Designing a nanobody against a Paenibacillus HTH araC/xylS-type domain-containing protein

The target is an HTH araC/xylS-type domain-containing protein from Paenibacillus: MERQYRYFERIIAYMEGNYMKDLSLEQLCAEVSLSTTYVNHILKSCTHRTFIHVLNEIRIKKACEYLEDDRLKVREIAEKTGFRSSKYFIKIFKDMQGVTPGQYKR

The starting binder is a nanobody, numbered sequentially rather than by an antibody scheme: QVQLQESGGGLVQAGGSLRLSCAASGRTSRRSVMGWFRQAPGKEREFVTAIDPNDGSTNYADSVKGRFTISRDNAKNTAYLQMNSLKPEDTAVYYCAGAFYFLTSRGRYYDYWGQGTQVTVSS

Structure prediction before any mutation:
């Protein structure tokens, strides 16, 4: 349990440092020197979330911070937070926040 | 900014009940995890319970299972803590907290905190 939390903190720290890149579960596993099975187990046990769900949550939290800057356009925020397209970013943002990025600004 | 406002604290006799409320306002997501922590005098702050609005999942500290119930009104962005069968050991300042990421008993992952409300259970 104590070891599991130490791995969890390393996993989250790595994801928080690399969310803006094309980050894969395989890259994460290689970096923390853990199997895909064990990383998935840790994430499920500690968050009840999949890798991609946690990554998207981190990305959307950072997007909310960027949206406080009136000068950044939605397309720029999608890019800065690691989403491959504005359309996908808007969909995920709305799913998680209940409103579009434009509505969130207001 | 997210603001959390607790209410419902007070003095109650052992065996009694109280209902705490935590209203969230500001730009926060309606999807944030909401939870309760408490701190008794001279003790470290401890986890009580939390609820994830996305799937309704809950987590309870062992010391409160069966006596406390967390619920949420998503339309009002408000979490409630129903405390039944209260004991003197439940005396503490109760803090509402919100987490952006996920359901957890670990306070370090909570991003927003209220100012706290006093609950006192007399014998």
């Amino acid at each position: 349990m104590e070891r599991q939390y130490r791995y969890f903190e390393r996993i989250i720290a790595y994801m928080e440092g690399n969310y803006m890149k094309d980050l894969s579960l395989e890259q994460l596993c290689a970096e923390v020197s853990l199997s895909t099975t064990y990383v998935n187990h840790i994430l499920k046990s500690c968050t009840h979330r999949t890798f991609i769900h946690v990554l998207n949550e981190i990305r959307i939290k950072k997007a909310c911070e960027y949206l406080e800057d009136d000068r950044l356009k939605v397309r720029e925020i999608a890019e800065k937070t690691g989403f491959r397209s504005s359309k996908y970013f808007i969909k995920i943002f709305k799913d998680m926040q209940g409103v579009t990025p434009g509505q969130y600004k207001r | 900014q997210v603001q959390l406002q607790e209410s419902g604290g007070g003095l109650v006799q052992a065996g009694g009940s109280l209902r705490l409320s935590c209203a969230a306002s500001g730009r926060t997501s309606r999807r944030s995890v909401m939870g309760w922590f408490r701190q008794a005098p001279g003790k470290e702050r401890e986890f009580v319970t939390a609820i994830d609005p996305n799937d309704g999942s809950t987590n309870y500290a062992d010391s409160v299972k069966g006596r406390f119930t967390i619920s949420r009104d998503n339309a009002k962005n408000t979490a409630y803590l129903q405390m039944n069968s209260l004991k003197p050991e439940d005396t503490a300042v109760y803090y509402c907290a919100g987490a952006f990421y996920f359901l957890t008993s670990r306070g370090r992952y909570y991003d927003y905190w209220g100012q706290g409300t006093q609950v006192t259970v007399s014998s």

All structures and binding effects here are computed, not measured.

1. Binder Ser57 in CDR2 has no steady target contact, and Leu103 in CDR3 grazes target Cys46, Thr47 and His48. Would the binder bind better or worse after Ser57→Tyr and Leu103→Phe? Result: Better, by prediction, and this candidate becomes the running best. Both rings rest against target His48, and the Phe103 backbone hydrogen-bonds to that of target Thr47. Either substitution could be responsible.

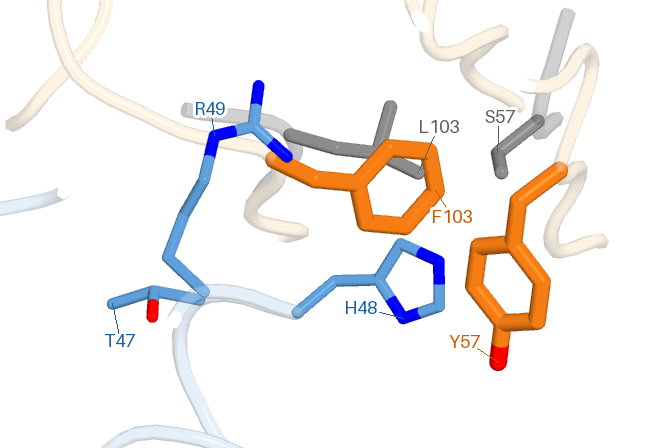
Leu103→Phe and Ser57→Tyr near target Thr47, His48 and Arg49, with old side chains gray, new ones orange and target residues blue. Throughout, dashed lines are the polar contacts of just the one model drawn; a bond that most other predictions lack is treated as absent in the text.

2. Binder Tyr101 hydrogen-bonds to target Glu16 and lies against Glu57, Ile58 and Lys61; binder Gly107 has no steady contact. Which binds more tightly, the candidate with Tyr101→Leu and Gly107→Ala or the running best? Result: The candidate, by a large predicted margin, so both substitutions carry forward. Leu101 keeps the packing without the hydrogen bond, and Ala107 gains no contact. Leucine may fit better, or alanine may stiffen the loop.

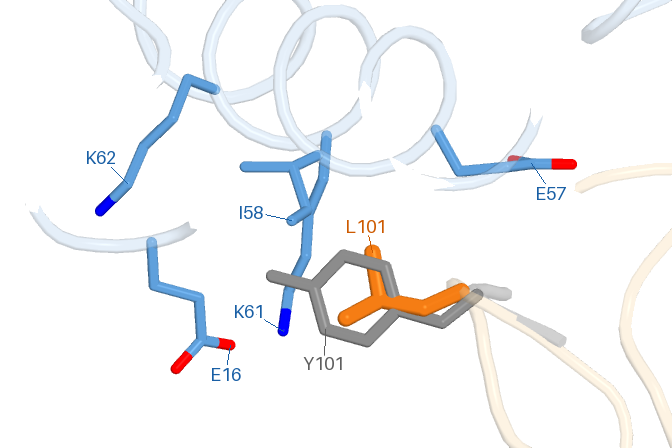
Tyr101→Leu among target Glu16, Glu57, Ile58 and Lys61.

3. Binder Asp52 forms a salt bridge with target Arg49, while binder Phe103 meets target Thr47 and His48. Do Asp52→Gly and Phe103→Leu make this a weaker binder? Result: Yes, far weaker in the prediction. The bridge and backbone bond disappear, as does binder Asp55's hydrogen bond to target His48. Losing these polar links probably loosens the hold on this target loop.

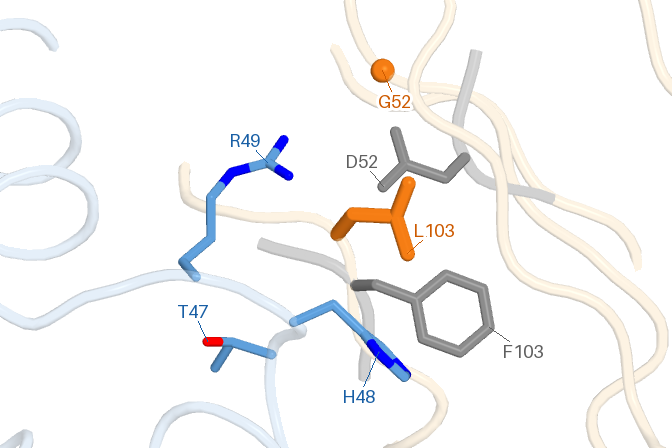
Phe103→Leu and Asp52→Gly beside target Thr47, His48 and Arg49.

4. Binder Arg27 in CDR1 touches target Tyr104 and hydrogen-bonds to its backbone; binder Phe102 nestles among target Phe8, Ile12, Thr47 and Val54. How does binding shift, if at all, with Arg27→Tyr and Phe102→His? Result: Predicted binding shifts sharply downward. The binder cannot be placed reliably, so its new contacts are unknown. Polar histidine plausibly suits that greasy patch poorly, though Tyr27 may contribute.

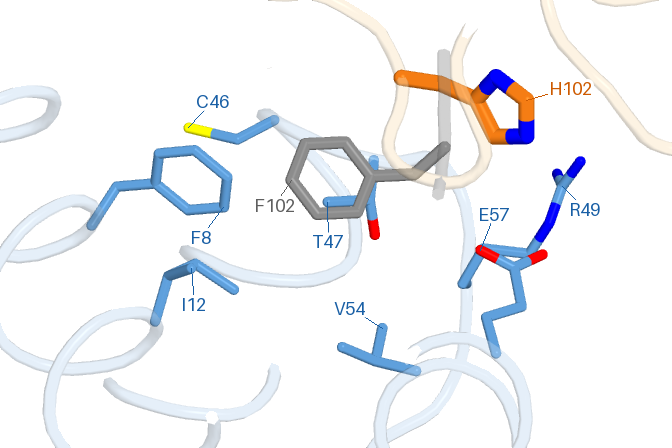
Phe102→His among target Phe8, Ile12, Thr47 and Val54.

5. Binder Arg30 brushes target Gln97, and binder Tyr109 rests on target Phe8 and Ile12. How does the candidate with Arg30→Gln and Tyr109→Phe stack up against the running best? Result: Far behind it in predicted binding. Gln30 has no steady contact, while Phe109 keeps the packing and adds target Glu9. These contacts do not explain so large a drop.

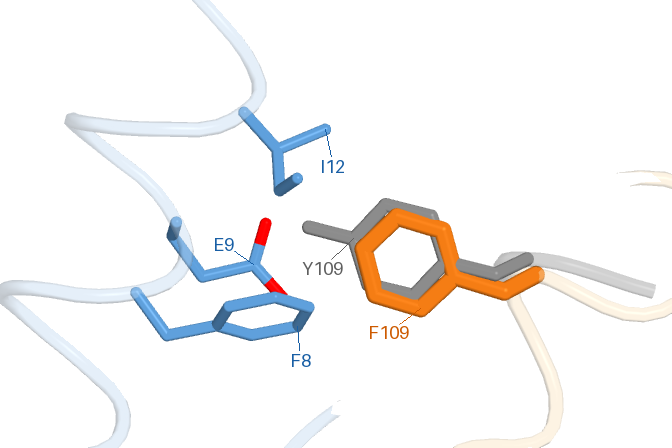
Tyr109→Phe beside target Phe8, Glu9 and Ile12.

6. Binder Arg106 lies along target Tyr5 and pairs with Glu9, while binder Tyr109 touches target Phe8 and Ile12. What is the binding outcome of Arg106→Ala with Tyr109→Phe? Result: A large predicted reduction. Both positions keep their packing partners, but alanine cannot form the salt bridge. That loss may matter, although its effect is not isolated.

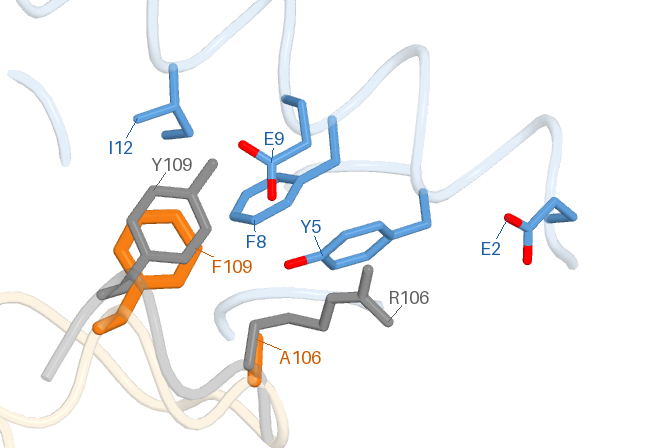
Tyr109→Phe and Arg106→Ala near target Tyr5, Phe8, Glu9 and Ile12.

7. Binder Asn54 only skims target Arg49, and binder Tyr109 sits on target Phe8 and Ile12. Would binding be better or worse after Asn54→Leu and Tyr109→Phe? Result: Much worse, as modelled. Leu54 grazes target Arg49 and His53, Phe109 adds target Glu9, and binder Phe103 loses its packing against target His48. The recurring Tyr109→Phe suggests that the hydroxyl matters, without proving it.

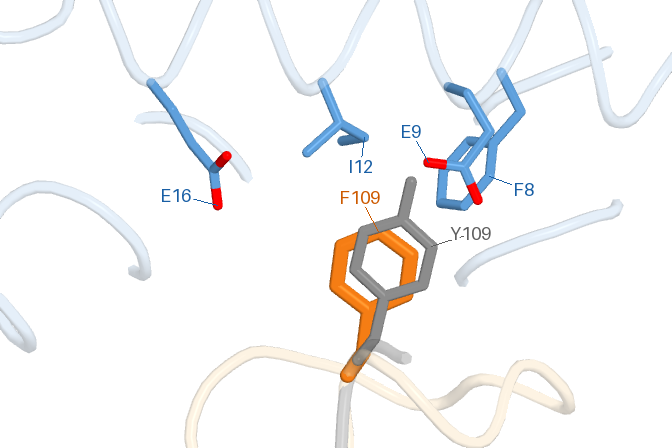
Tyr109→Phe with target Phe8, Glu9, Ile12 and Glu16.

8. Binder Arg31 has no steady contact at this stage, whereas Phe100 presses against target Ile60, Lys61, Cys64 and Gln97. Which binds more tightly, the candidate with Arg31→Leu and Phe100→Thr or the running best? Result: The running best, by a wide computed margin. Leu31 finds no partner, Thr100 scarcely reaches target Lys61, and neighboring contacts rearrange. Threonine is probably too small to cover the surface under the ring.

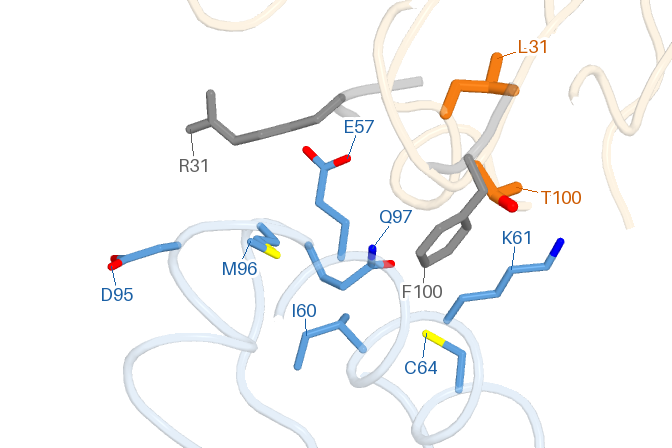
Phe100→Thr and Arg31→Leu near target Ile60, Lys61, Cys64, Met96 and Gln97.

9. Binder Ser105 lightly touches target Tyr5. Does Ser105→Phe weaken binding? Result: Yes, it is predicted to be far weaker. Phe105 settles against Tyr5, but binder Phe103 loses its packing with target His48. A bulky residue here may disturb the rest of CDR3.

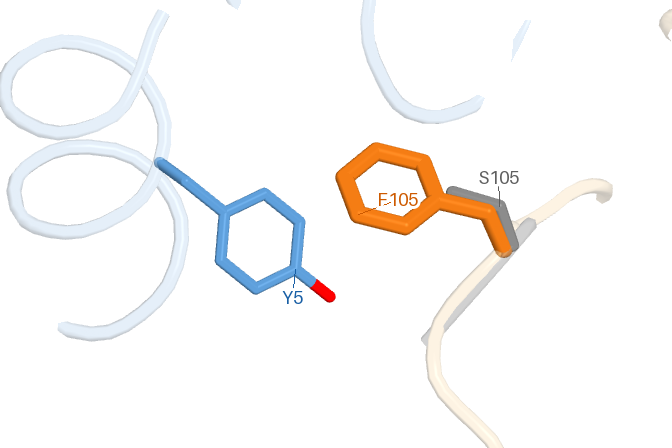
Ser105→Phe beside target Tyr5.

10. Binder Ser105 grazes target Tyr5, and binder Asp111 forms a salt bridge with target Lys61. How does binding shift, if at all, with Ser105→Asn and Asp111→Tyr? Result: Steeply downward in the prediction. Asn105 hydrogen-bonds to Tyr5 and further hydrogen bonds appear elsewhere, while Tyr111 merely rests on Lys61. The lost charge pair or the larger residue at 105 may outweigh those gains.

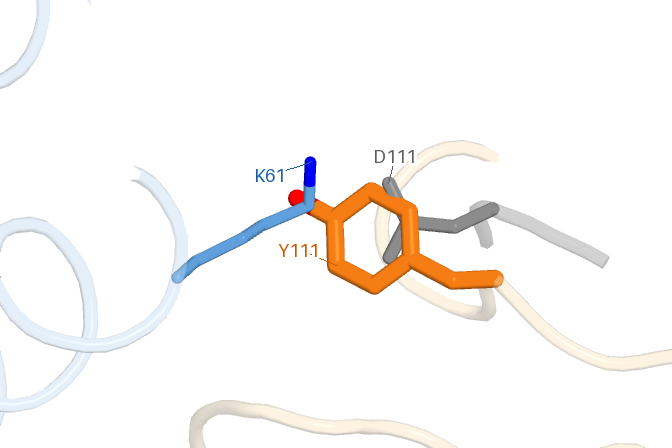
Asp111→Tyr beside target Lys61.

11. Binder Arg27 holds target Tyr104 through packing and a bond to its backbone; binder Tyr109 meets target Phe8 and Ile12. How does Arg27→Leu with Tyr109→Phe compare with the running best? Result: Far behind in modelled binding. Leu27 hardly reaches Tyr104, while Phe109 keeps its partners. The missing hydrogen bond, the missing hydroxyl or both could be the cause.

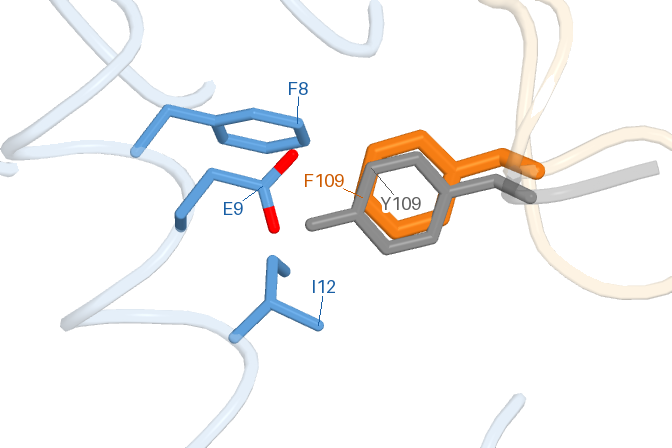
Tyr109→Phe near target Phe8, Glu9 and Ile12.

12. Binder Leu101 lies against target Glu57, Ile58 and Lys61, and binder Ser105 brushes target Tyr5. What is the binding outcome of Leu101→Arg with Ser105→Leu? Result: A large computed reduction. Arg101 gains a salt bridge to target Glu16 but sits near the positive Lys61. Leu105 only brushes Tyr5, and binder Phe103 slips off target His48. Charge repulsion and bulk at 105 are both plausible causes.

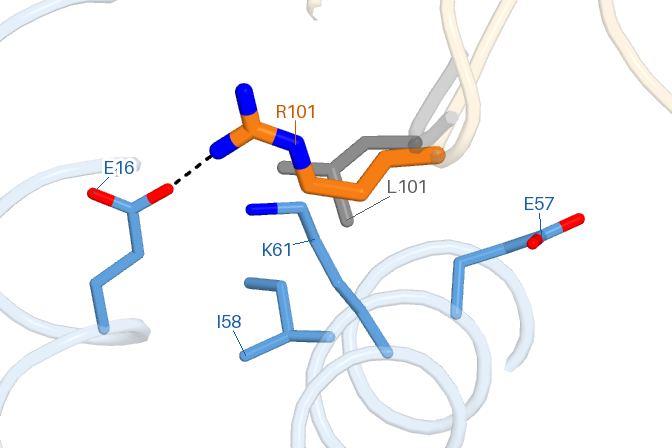
Leu101→Arg among target Glu16, Glu57, Ile58 and Lys61.

13. Binder Phe103 shares a backbone hydrogen bond with target Thr47 and leans on His48. Would the binder bind better or worse after Phe103→Val? Result: Better, by prediction, making this the running best. Val103 only grazes target Cys46 and Thr47. However, binder Asp55 trades its bond to target His48 for a salt bridge with Arg49, and binder Arg31 meets target Gln97. The compact, branched valine may let the surrounding loops settle more favorably.

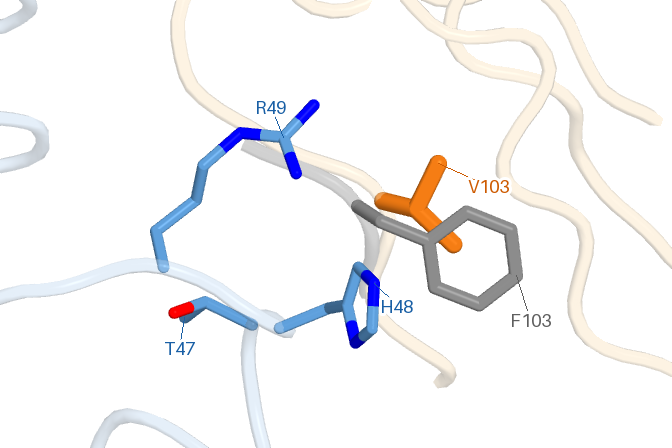
Phe103→Val near target Thr47, His48 and Arg49.

14. Binder Asp52 pairs with target Arg49, and binder Leu101 touches target Glu57, Ile58 and Lys61. Which binds more tightly, the candidate with Asp52→Gly and Leu101→Tyr or the running best? Result: The running best is expected to, by far. Tyr101 regains the bond to target Glu16, but Gly52 makes no bridge and binder Phe102 leaves target Val54. As in candidate 3, removing Asp52 is a likely contributor.

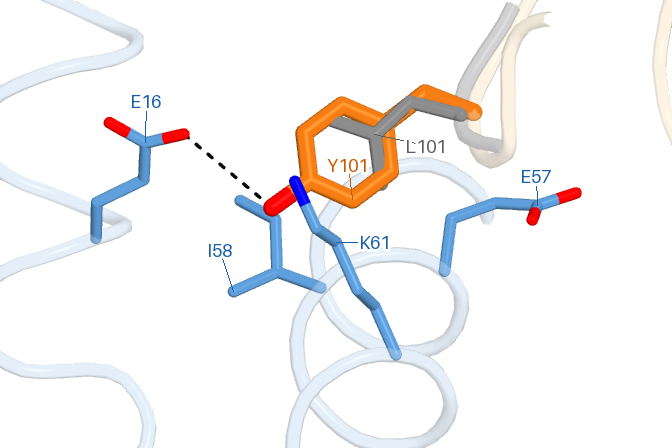
Leu101→Tyr among target Glu16, Glu57, Ile58 and Lys61.

15. Binder Val103 skims target Cys46 and Thr47. Does Val103→Leu make a weaker binder? Result: Yes, weaker as modelled. Leucine skims the same residues, so contacts do not explain the difference. Valine's branching close to the backbone may better support the loop's shape.

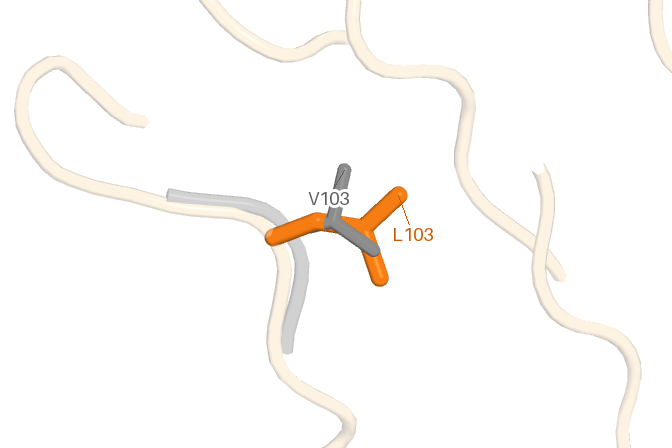
Val103→Leu, with no target residue close enough to be drawn.

16. Binder Tyr57 rests on target His48, and binder Ser105 now hydrogen-bonds to target Tyr5. How does binding shift, if at all, with Tyr57→Asn and Ser105→Phe? Result: Predicted binding falls sharply. Asn57 keeps the His48 contact and adds a hydrogen bond, while Phe105 replaces its bond with packing. Contacts made by binder Arg31, Asp55 and Phe102 are lost. Candidate 9 suggests that Phe105 alone could account for the fall.

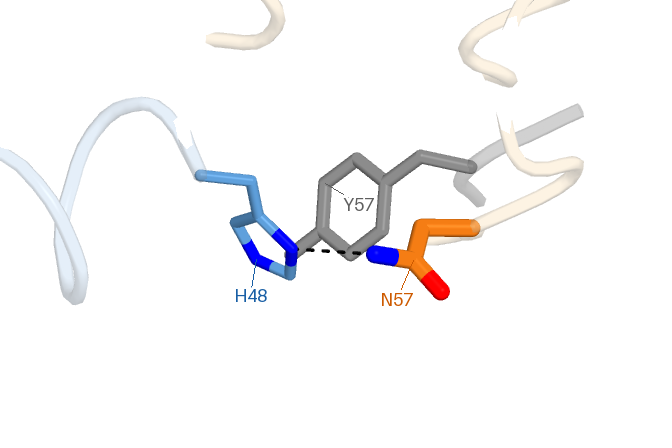
Tyr57→Asn beside target His48.

17. Binder Ser29 hydrogen-bonds to target Gln97, and binder Tyr109 covers target Phe8, Glu9 and Ile12. How does Ser29→Gly with Tyr109→His stack up against the running best? Result: Behind it in predicted binding. Gly29 has no steady contact, and His109 hydrogen-bonds to Glu9 but leaves Phe8. Either loss might outweigh the new bond.

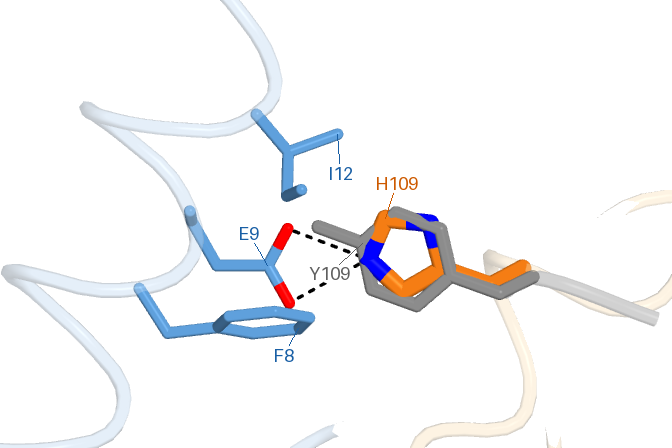
Tyr109→His near target Phe8, Glu9 and Ile12.

18. Binder Ser105 hydrogen-bonds to target Tyr5. What is the binding outcome of Ser105→Tyr? Result: A large predicted reduction. Tyr105 lies against Tyr5, which now bonds to binder Thr104, but binder Arg31 and Phe102 lose target Gln97 and Val54, respectively. Again, bulk here seems to unsettle other contacts.

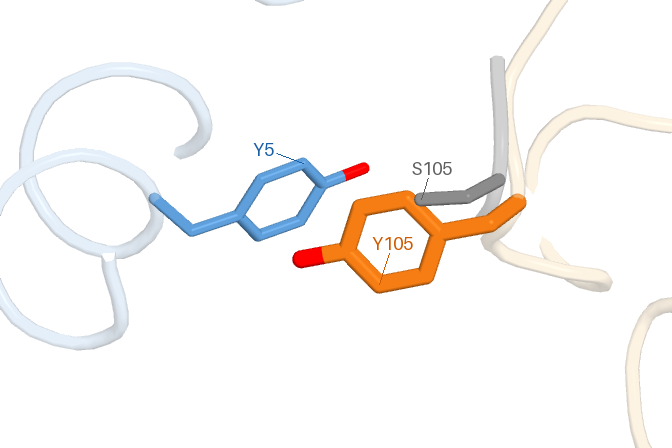
Ser105→Tyr beside target Tyr5.

The best design overall is candidate 13, which carries Ser57→Tyr, Tyr101→Leu, Leu103→Val and Gly107→Ala relative to the start. It is predicted to bind far better than the starting binder, with a confidently modelled interface.

Its sequence is: QVQLQESGGGLVQAGGSLRLSCAASGRTSRRSVMGWFRQAPGKEREFVTAIDPNDGYTNYADSVKGRFTISRDNAKNTAYLQMNSLKPEDTAVYYCAGAFLFVTSRARYYDYWGQGTQVTVSS

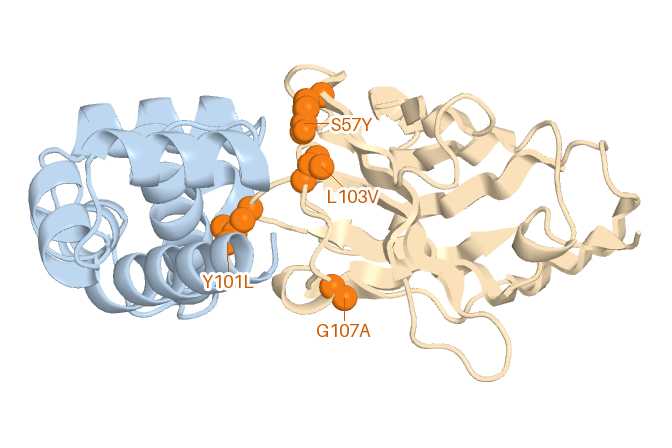
The final complex, with the target pale blue, the binder pale orange and side chains that differ from the start as orange spheres.

The predictions favor a hydrophobic center in the binder's CDR3: Phe100 against target Ile60, Lys61 and Cys64, Leu101 against target Glu57, Ile58 and Lys61, and Phe102 and Tyr109 over target Phe8 and Ile12. Complementary charges surround it. Binder Asp52 and Asp55 pair with target Arg49, binder Arg106 and Arg108 with target Glu9, binder Asp111 with target Lys61, and binder Arg27 with target Glu68. Binder Tyr57, on target His48, and Ala107 also belong to the favored design. Support for all these positions comes from paired substitutions or modelled contacts alone.

Single substitutions give the clearest predicted preferences: valine over phenylalanine or leucine at binder position 103, and small serine over an aromatic ring at 105. The predictions also disfavor candidates that remove salt bridges, replace Phe100, Phe102 or Tyr109, or put a positive charge at binder position 101 beside target Lys61, even when a new contact appears in exchange.